# Antibody substitutions at the surface of a bacterial PsbP domain protein

The target is a bacterial PsbP C-terminal domain-containing protein, and the sequence used may represent only one domain. The site combines strands, a helix and neighbouring loops, and the binder is an antibody Fv.

Target sequence: MQRCSTGRLLLYLLISGLITLQGCSAKEQSMQGMKVGLHIDAVLEFVTEYPLDWSKDRRVVYGTNDGEVRWTYPDDAKIMLRVLSYERPAEISSPAQRLTRELPDYPGQNILVSEKELLPAGEAVHLTAQTPKADVEAYQLTTTSRNYTIALIVPRETLAEYKVMMSEIIQSFNFVE

Starting design: VH: EVQLVESGGGLVQPGGSLRLSCAASGFTLSDHEMHWVRQAPGKGLEWVASIVQEYGITSYADSVKGRFTISADTSKNTAYLQMNSLRAEDTAVYYCARHQFNRLLYWGQGTLVTVSS VL: DIQMTQSPSSLSASVGDRVTITCRASQSTNRLPAWYQQKPGKAPKLLIYSASNLQSGVPSRFSGSRSGTDFTLTISSLQPEDFATYYCQQAGIFTVTFGQGTKVEIK

The two are predicted to dock like this:
């Protein structure tokens, strides 16, 4: 398993006396070759596949169907996958306002909202955010009665490296009864 | 290294029974969505059944419902396909496969079942 | 259930040709297919997943794309080892559906 930092990568390339332009964004993370787990949640009513070696932490609000599941990378707590599920509020919020409320530890300064995407689970709003602590990629879905958010939180300036991994994970996400 | 090895195929008369095994190594089978896929001679791939043992979930193609039963034994890390009331059209190579991210990424080499009188 | 219809059912081509295989879903679907290659006597081999992502170890001459309910596998320059049968596959909730297959033969 590899981490890339821009400073370390550039230093290694200069040692040979040959200038080769190479950046961290050239390294792409994917689920290929990784161990994969399957999570089926009867209370939160979803299914997804996830990186098996990541630590799972599940929290459900007592007496409700509200909660979240977090999967955290074992050697770097700054990398995590989160699935949040809660009762849809009566008040309508913009996607950016909703994300800020959902991820209060990651207040986004540059939240980009893309056009809606059609996922296996249905129509979703795709968002990316840059925050002081981390970068975030999120998909927001809304059923008749519930909000769901699937978010990947990664180190600052590394979001591009996780596009394939997030695409793989989100394609495995769906609702179950 | 993920590996899947099917066994238990052979010749059987119509109306007979046969049990196929899919031995897994390199992962814990009960934690994954496992599938049986068959292929009749000269024909295409046909999905048969699936199991997620940890959650007790099974699914079957209409063509085999009521006749085939998929199961798994966690202690042996092995999935099974119990095939009853066999018909000539069940003649096929049977593959087991592991599902991962909307695809069947790992396949066994298959075991031949021939149903003939 | 969603049916996956492949076309053509077979084709003849020469080494170096560009080959295109199409798979159409019977209903509008938000699920992205996988593509498999199968040679006689062998298990299917995954080529493309999620419509356009190349599986590790698969040559870059293979590519996939989507337009609505139509999914396409393209081999940009056919090689001798590419003569095989190709299948598209759609996943449901704990289920799988295959197309009928497309046999690519030497011209």
């Amino acid at each position: 398993m590899q981490r890339c930092s821009t400073g370390r990568l550039l230093l290694y390339l200069l040692i040979s006396g040959l200038i080769t332009l190479q950046g961290c964004s050239a390294k792409e993370q994917s689920m290929q070759g990784m161990k994969v787990g399957l999570h089926i949640d009867a209370v939160l009513e979803f299914v997804t596949e996830y990186p098996l070696d990541w630590s799972k932490d599940r929290r459900v609000v007592y007496g409700t169907n509200d909660g979240e599941v977090r999967w955290t990378y074992p050697d770097d707590a700054k990398i995590m996958l989160r699935v949040l599920s809660y009762e849809r509020p009566a008040e309508i919020s913009s996607p950016a306002q909703r994300l800020t409320r959902e991820l209060p530890d990651y207040p986004g300064q540059n939240i980009l909202v893309s056009e809606k995407e059609l996922l296996p689970a249905g129509e979703a709003v795709h968002l990316t955010a840059q925050t002081p602590k981390a970068d975030v990629e999120a998909y927001q879905l809304t059923t008749t009665s519930r909000n769901y958010t699937i978010a990947l939180i990664v180190p600052r300036e590394t979001l591009a490296e996780y596009k394939v991994m997030m695409s793989e994970i989100i394609q495995s996400f769906n609702f179950v009864e | 290294e993920v590996q899947l090895v099917e066994s238990g195929g052979g010749l059987v008369q119509p109306g007979g029974s046969l049990r196929l095994s899919c031995a897994a190594s390199g992962f814990t089978l009960s934690d994954h969505e496992m599938h049986w896929v068959r292929q009749a001679p000269g024909k295409g791939l046909e999905w048969v059944a699936s199991i997620v043992q940890e959650y007790g979930i099974t699914s079957y193609a209409d063509s085999v419902k009521g006749r085939f039963t998929i199961s798994a034994d966690t202690s042996k890390n092995t999935a099974y396909l119990q095939m009853n009331s066999l018909r000539a059209e069940d003649t096929a190579v049977y593959y087991c496969a592991r599902h991962q991210f909307n695809r069947l990424l790992y396949w066994g080499q298959g075991t031949l079942v021939t149903v003939s009188s | 259930d969603i049916q996956m219809t492949q076309s053509p059912s077979s084709l003849s081509a020469s080494v170096g040709d560009r080959v295109t295989i199409t798979c159409r879903a019977s209903q509008s679907t938000n699920r992205l297919p996988a593509w498999y290659q199968q040679k006689p006597g062998k298990a299917p081999k995954l080529l493309i997943y999620s419509a356009s992502n190349l599986q590790s170890g698969v040559p870059s001459r293979f590519s996939g794309s989507r337009s609505g309910t139509d999914f396409t596998l393209t081999i940009s320059s056919l090689q001798p080892e590419d003569f095989a049968t190709y299948y598209c596959q759609q996943a449901g909730i704990f289920t799988v559906t295959f197309g009928q297959g497309t046999k690519v033969e030497i011209k």

Numbering is sequential along each chain. H: and L: mark the antibody's heavy and light chains, and unprefixed residues belong to the target. All structures and binding outcomes here come from computational prediction, not from experiment.

The site takes in the loop from Ser30 to Gly33, strand residues including Val36, Leu38, Ile40 and Glu49, and the helix carrying Glu168 and Gln171, with further contacts around Leu119 and Asn174. Each design is made from, and compared with, the working design, the best found up to that point.

## CDR-L2, CDR-H2 and their neighbours

For L:S56F, the predicted binding verdict is neutral. L:Ser56 in CDR-L2 only grazes Gln32, whereas the phenylalanine hydrogen-bonds to it through its backbone. The ring makes no packing contact, which may explain why little changes, and the starting sequence remains the working design.

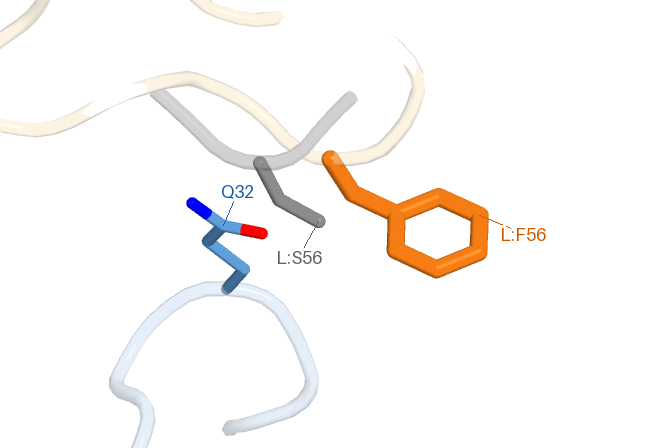
L:S56F beside Gln32, with the old side chain in gray, the new one in orange and target residues in blue. Throughout, dashed lines are the polar contacts of just the one model drawn; the text goes by what most predictions agree on, which may be fewer bonds.

H:Q100N + L:L54D + L:F94W gives a much worse predicted binder. In the working design, H:Gln100 rests against Val36, the L:Leu54 backbone bonds to Gln32, and L:Phe94 packs against Ile40. The variant shortens the first, adds charge at the second and enlarges the third. It has no reliable pose, and the substitutions cannot be judged separately.

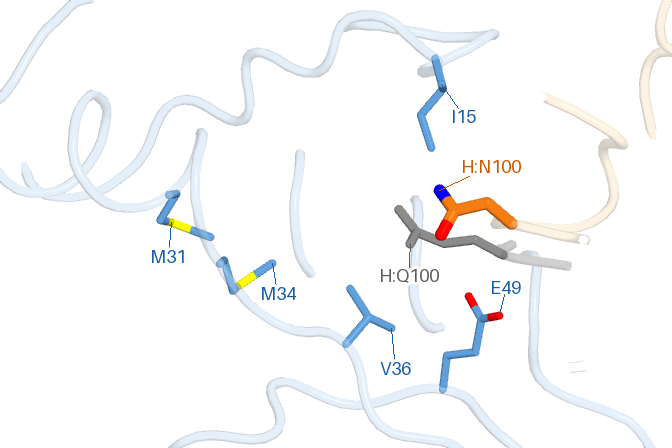
H:Q100N with Met31, Met34, Val36 and Glu49.

What H:Y55K + L:Y49N + L:L54I produces is far weaker predicted binding. H:Tyr55 in CDR-H2 lies against Ile40 and hydrogen-bonds to the Leu38 and Ile40 backbones, while framework residue L:Tyr49 packs and bonds with Gln32, alongside L:Leu54. Losing both aromatic rings could be costly, but the variant's placement is too uncertain to show this.

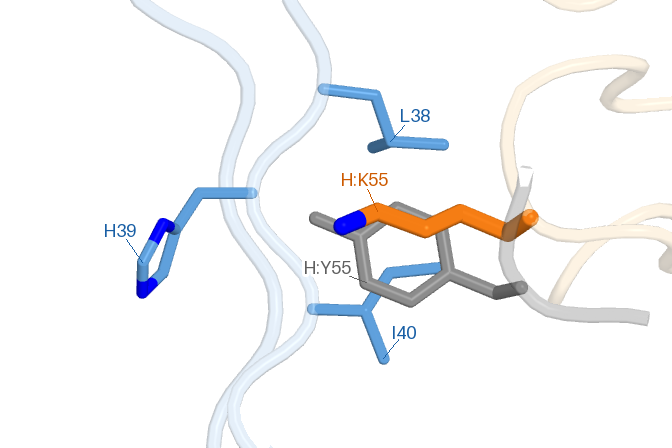
H:Y55K with Leu38, His39 and Ile40.

Benchmarked against the working design, H:Y55Q ranks far lower for predicted binding. This substitution alone leaves the complex without a dependable pose. Glutamine can still form hydrogen bonds, so polarity appears insufficient without a ring to cover the hydrophobic Ile40.

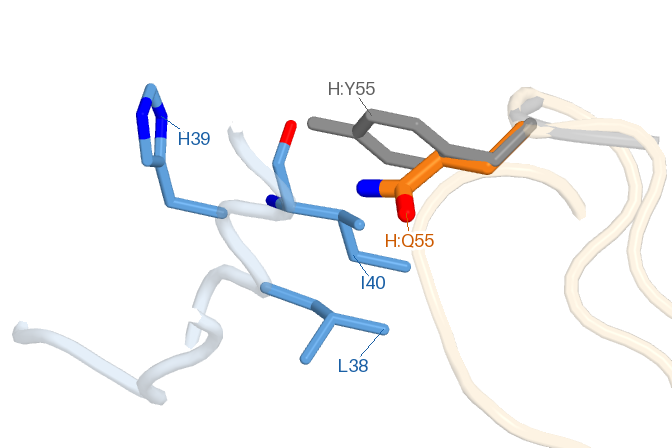
H:Y55Q laid onto the earlier design's pose, with Leu38, His39 and Ile40.

## CDR-L3 and the adjoining surface

For L:V96F, the computed verdict on binding is unfavorable. Neither residue keeps a persistent contact with the target, so the contacts do not explain the loss. The larger ring may disturb CDR-L3 or its packing against the heavy chain.

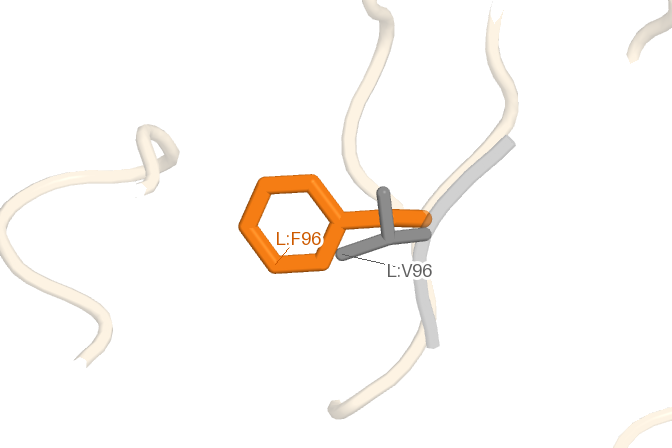
L:V96F, with no target residue close enough to be drawn.

H:Y55M + L:Q55T + L:F94L is modelled as a much worse binder. L:Gln55 hardly reaches Gln32, but H:Tyr55 and L:Phe94 both pack against Ile40, and their replacements are hydrophobic without being aromatic. No trustworthy pose emerges. The result fits a preference for rings here without isolating either position.

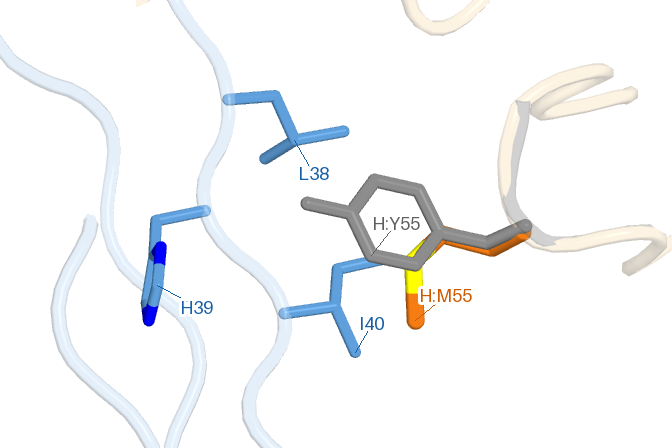
H:Y55M laid onto the earlier design's pose, with Leu38, His39 and Ile40.

L:I93T leads to far weaker predicted binding. L:Ile93 packs against Asn174, whereas the threonine variant cannot be placed with confidence. Threonine keeps the branching but is smaller and polar, suggesting that nonpolar bulk matters even beside a polar target residue.

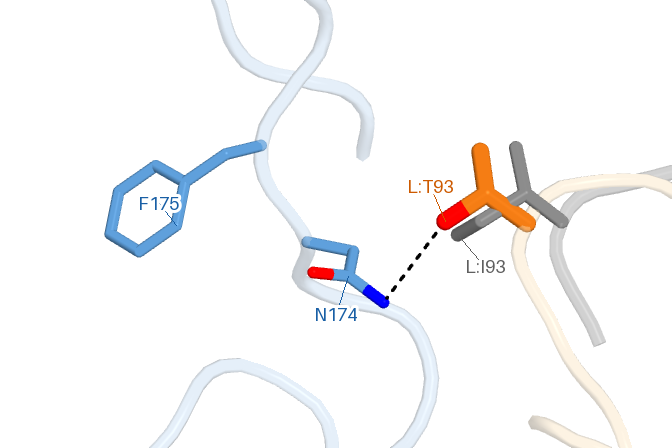
L:I93T with Asn174 and Phe175.

## CDR-H3 and CDR-L1

Set against the working design, H:F101L ranks higher for predicted binding. H:Phe101 in CDR-H3 spans Met31, Val36, Glu49 and the helix residues Glu168, Ile169 and Ser172. Leucine releases the helix but keeps the other contacts, including a backbone hydrogen bond to Glu49. Elsewhere, L:Phe94 reaches Val47 and L:Asn30 bonds to the Leu118 backbone, while the H:Arg103 salt bridge to Glu168 and the H:His32 bond to Val36 disappear. The smaller side chain may let the antibody seat more comfortably, and this variant becomes the working design.

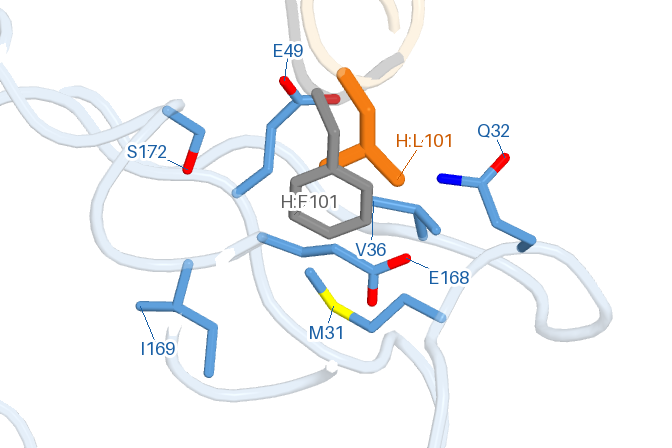
H:F101L with Met31, Val36, Glu49, Glu168, Ile169 and Ser172.

For H:H99R + H:L101F + L:R31K, the predicted verdict is unfavorable. Arginine, like H:His99, scarcely meets Glu49, and lysine retains the packing of L:Arg31 against Pro120. Phenylalanine regains Glu168 and Ile169 and exchanges Met31 for Met34. The H:Arg103 salt bridge returns, and L:Tyr49 and L:Ser50 also engage Glu168. Added contacts thus need not improve the prediction, and the reversal at H:101 plausibly contributes to the loss.

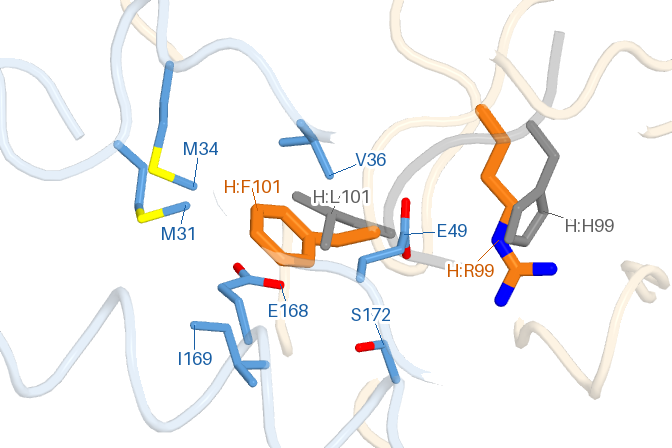
H:L101F and H:H99R with Met31, Met34, Val36, Glu49 and Glu168.

L:L32Y brings essentially no change in predicted binding. Tyrosine preserves the leucine's packing against Gln171 and adds a bond to it from its own backbone, while the L:Ser56 backbone bonds to Gln32. The ring seems to be accommodated, but the substitution is not retained.

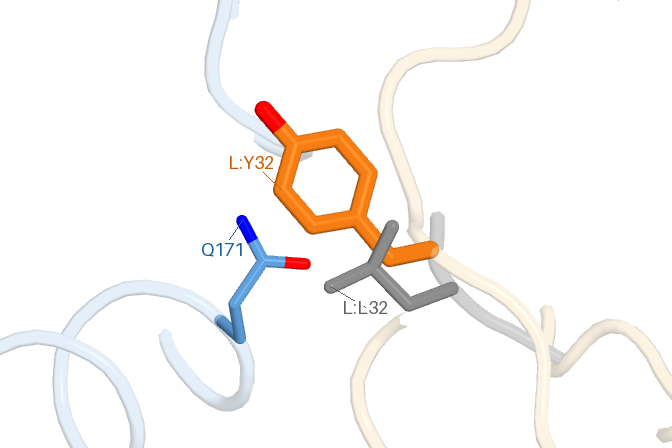
L:L32Y with Gln171.

What H:L101F + L:R31K + L:L32Y yields is much weaker modelled binding. The original residues contact the Val36 region, Pro120 and Gln171 respectively, but the variant has no credible pose. Phenylalanine is compatible with a pose in the starting design, and L:Tyr32 is tolerated alone, so the combination may be responsible, perhaps by crowding the helix.

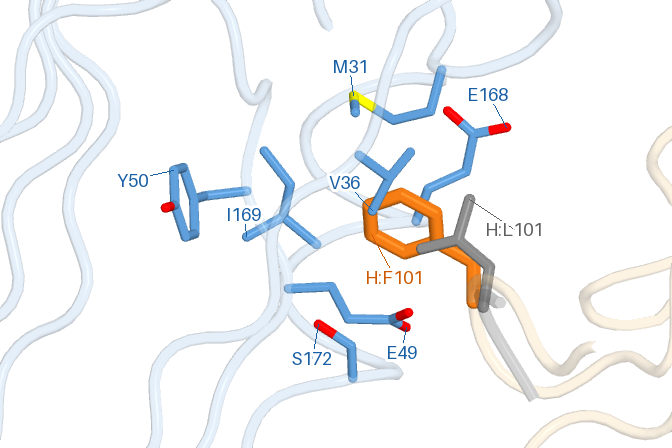
H:L101F with Met31, Val36, Glu49, Glu168, Ile169 and Ser172.

Compared with the working design, H:D31N + H:V52A + L:L32F ranks far lower for predicted binding. H:Asn31 forms a backbone-to-backbone bond with Leu38, which the aspartate only brushes. However, alanine gives up most of the packing of H:Val52 against Leu38 and Ile40, L:Phe32 loses steady contact with Gln171, and L:Phe94 leaves Val47. The lost packing probably outweighs the new bond, although no single substitution can be blamed.

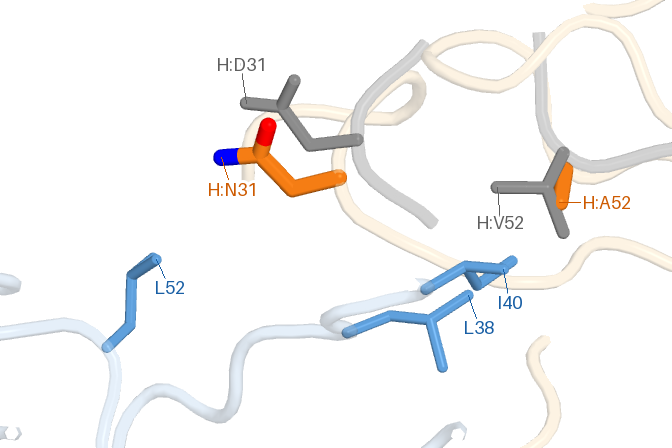
H:V52A and H:D31N with the target's Leu38, Ile40 and Leu52.

For L:R31K alone, the computed verdict is neutral. Both long, positively charged side chains pack against Pro120, and L:Asn30 shifts its backbone partner from Leu118 to Leu119. Arginine stays, but lysine appears an unlikely sole cause of the earlier losses in which it features.

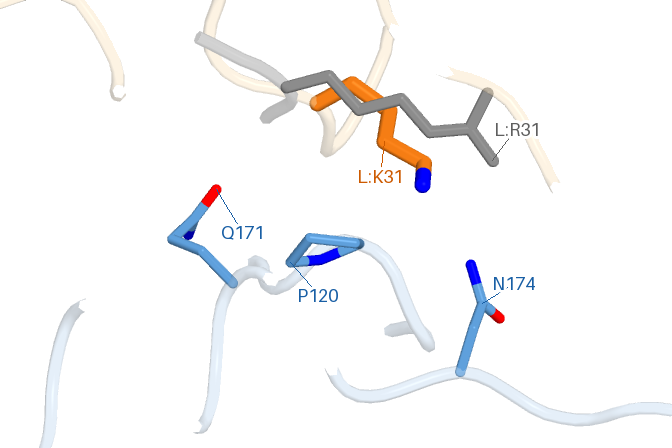
L:R31K with Pro120, Gln171 and Asn174.

## Contacts along the strands and helix

H:Y55F makes a worse predicted binder. The ring still packs against Ile40, but without a hydroxyl it loses the bonds to the Leu38 and Ile40 backbones. L:Phe94 also leaves Val47, and new light-chain contacts with Glu168 and Gln32 do not compensate. The loss is milder than with glutamine, suggesting that both ring and hydroxyl contribute.

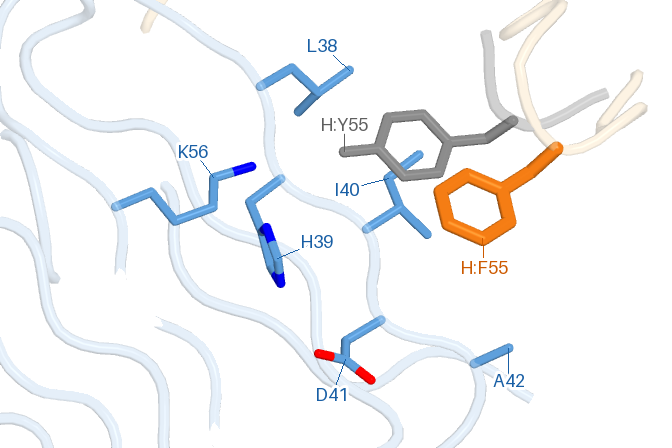
H:Y55F with Leu38, His39, Ile40, Asp41 and Ala42.

H:Y55F + H:L101I + L:F94I results in far weaker predicted binding, with no settled pose. Besides removing the hydroxyl, it moves the branch point at H:101 nearer the backbone and removes the L:Phe94 ring from Ile40, Val47 and Val176. The decline exceeds that of H:Y55F alone, implicating one or both isoleucines in this combination.

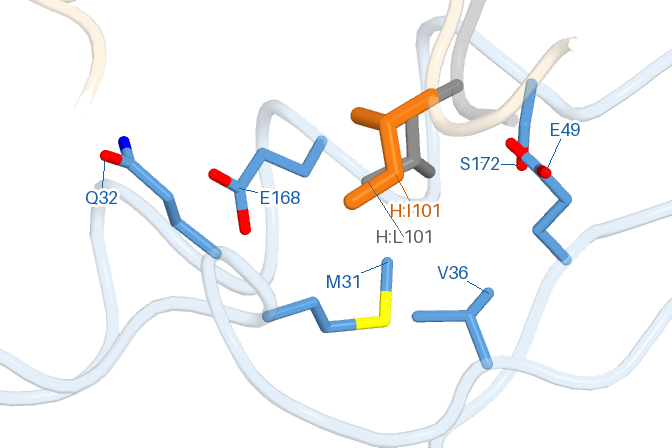
H:L101I with Met31, Val36, Glu49, Glu168 and Ser172.

Benchmarked against the working design, H:N102Q + L:L32Y + L:S56F ranks higher for predicted binding and is adopted. H:Asn102 bonds to the Gln171 backbone, whereas the longer glutamine packs against Gln171 and Ser172. L:Tyr32 again packs and bonds with Gln171. L:Phe56 covers Gln32 and Gly33 and bonds to Gln32 through its backbone, where serine has no stable contact. L:Tyr49 gains Glu168 and L:Leu54 bonds to Gln32, although H:Tyr55 loses its bond to Leu38. Each light-chain substitution is neutral in its earlier setting and H:N102Q is untested alone, so the gain belongs to the set.

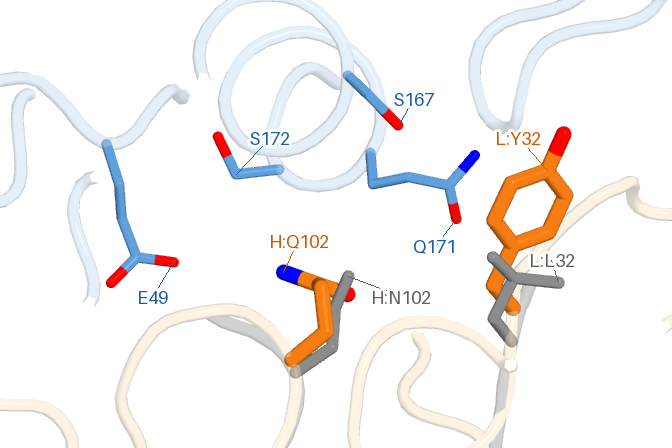
H:N102Q and L:L32Y with Glu49, Ser167, Gln171 and Ser172.

## Preferences of the site

The best design carries H:F101L + H:N102Q + L:L32Y + L:S56F. Its predicted binding is far better than that of the start, and its interface is modelled with moderate confidence.

Final design: VH: EVQLVESGGGLVQPGGSLRLSCAASGFTLSDHEMHWVRQAPGKGLEWVASIVQEYGITSYADSVKGRFTISADTSKNTAYLQMNSLRAEDTAVYYCARHQLQRLLYWGQGTLVTVSS VL: DIQMTQSPSSLSASVGDRVTITCRASQSTNRYPAWYQQKPGKAPKLLIYSASNLQFGVPSRFSGSRSGTDFTLTISSLQPEDFATYYCQQAGIFTVTFGQGTKVEIK

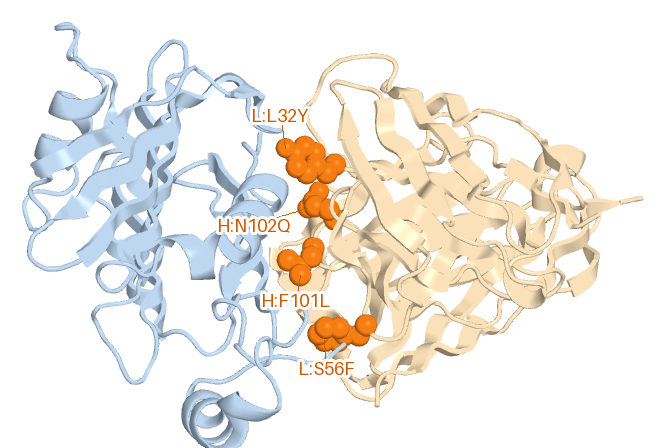
The whole final complex, with the target in pale blue, the binder in pale orange and side chains that differ from the start as orange spheres.

The predictions favor hydrophobic cover over Leu38, Ile40 and Val47. Tyrosine is the preferred residue among those tried at H:55, although only its packing persists in the final model. H:Val52 and L:Phe94 seem worth keeping, on evidence from combined substitutions. Leucine suits the surface of Met31, Val36 and Glu49 better than phenylalanine at H:101, and L:93 favors isoleucine against Asn174. Together, H:Gln102, L:Tyr32 and L:Phe56 suit the surfaces around Gln171 and Gln32, while L:31 accepts arginine or lysine against Pro120.

The predictions argue against losing the ring or hydroxyl at H:55, placing threonine at L:93 or phenylalanine at L:96, and giving up close packing for an extra hydrogen bond or salt bridge.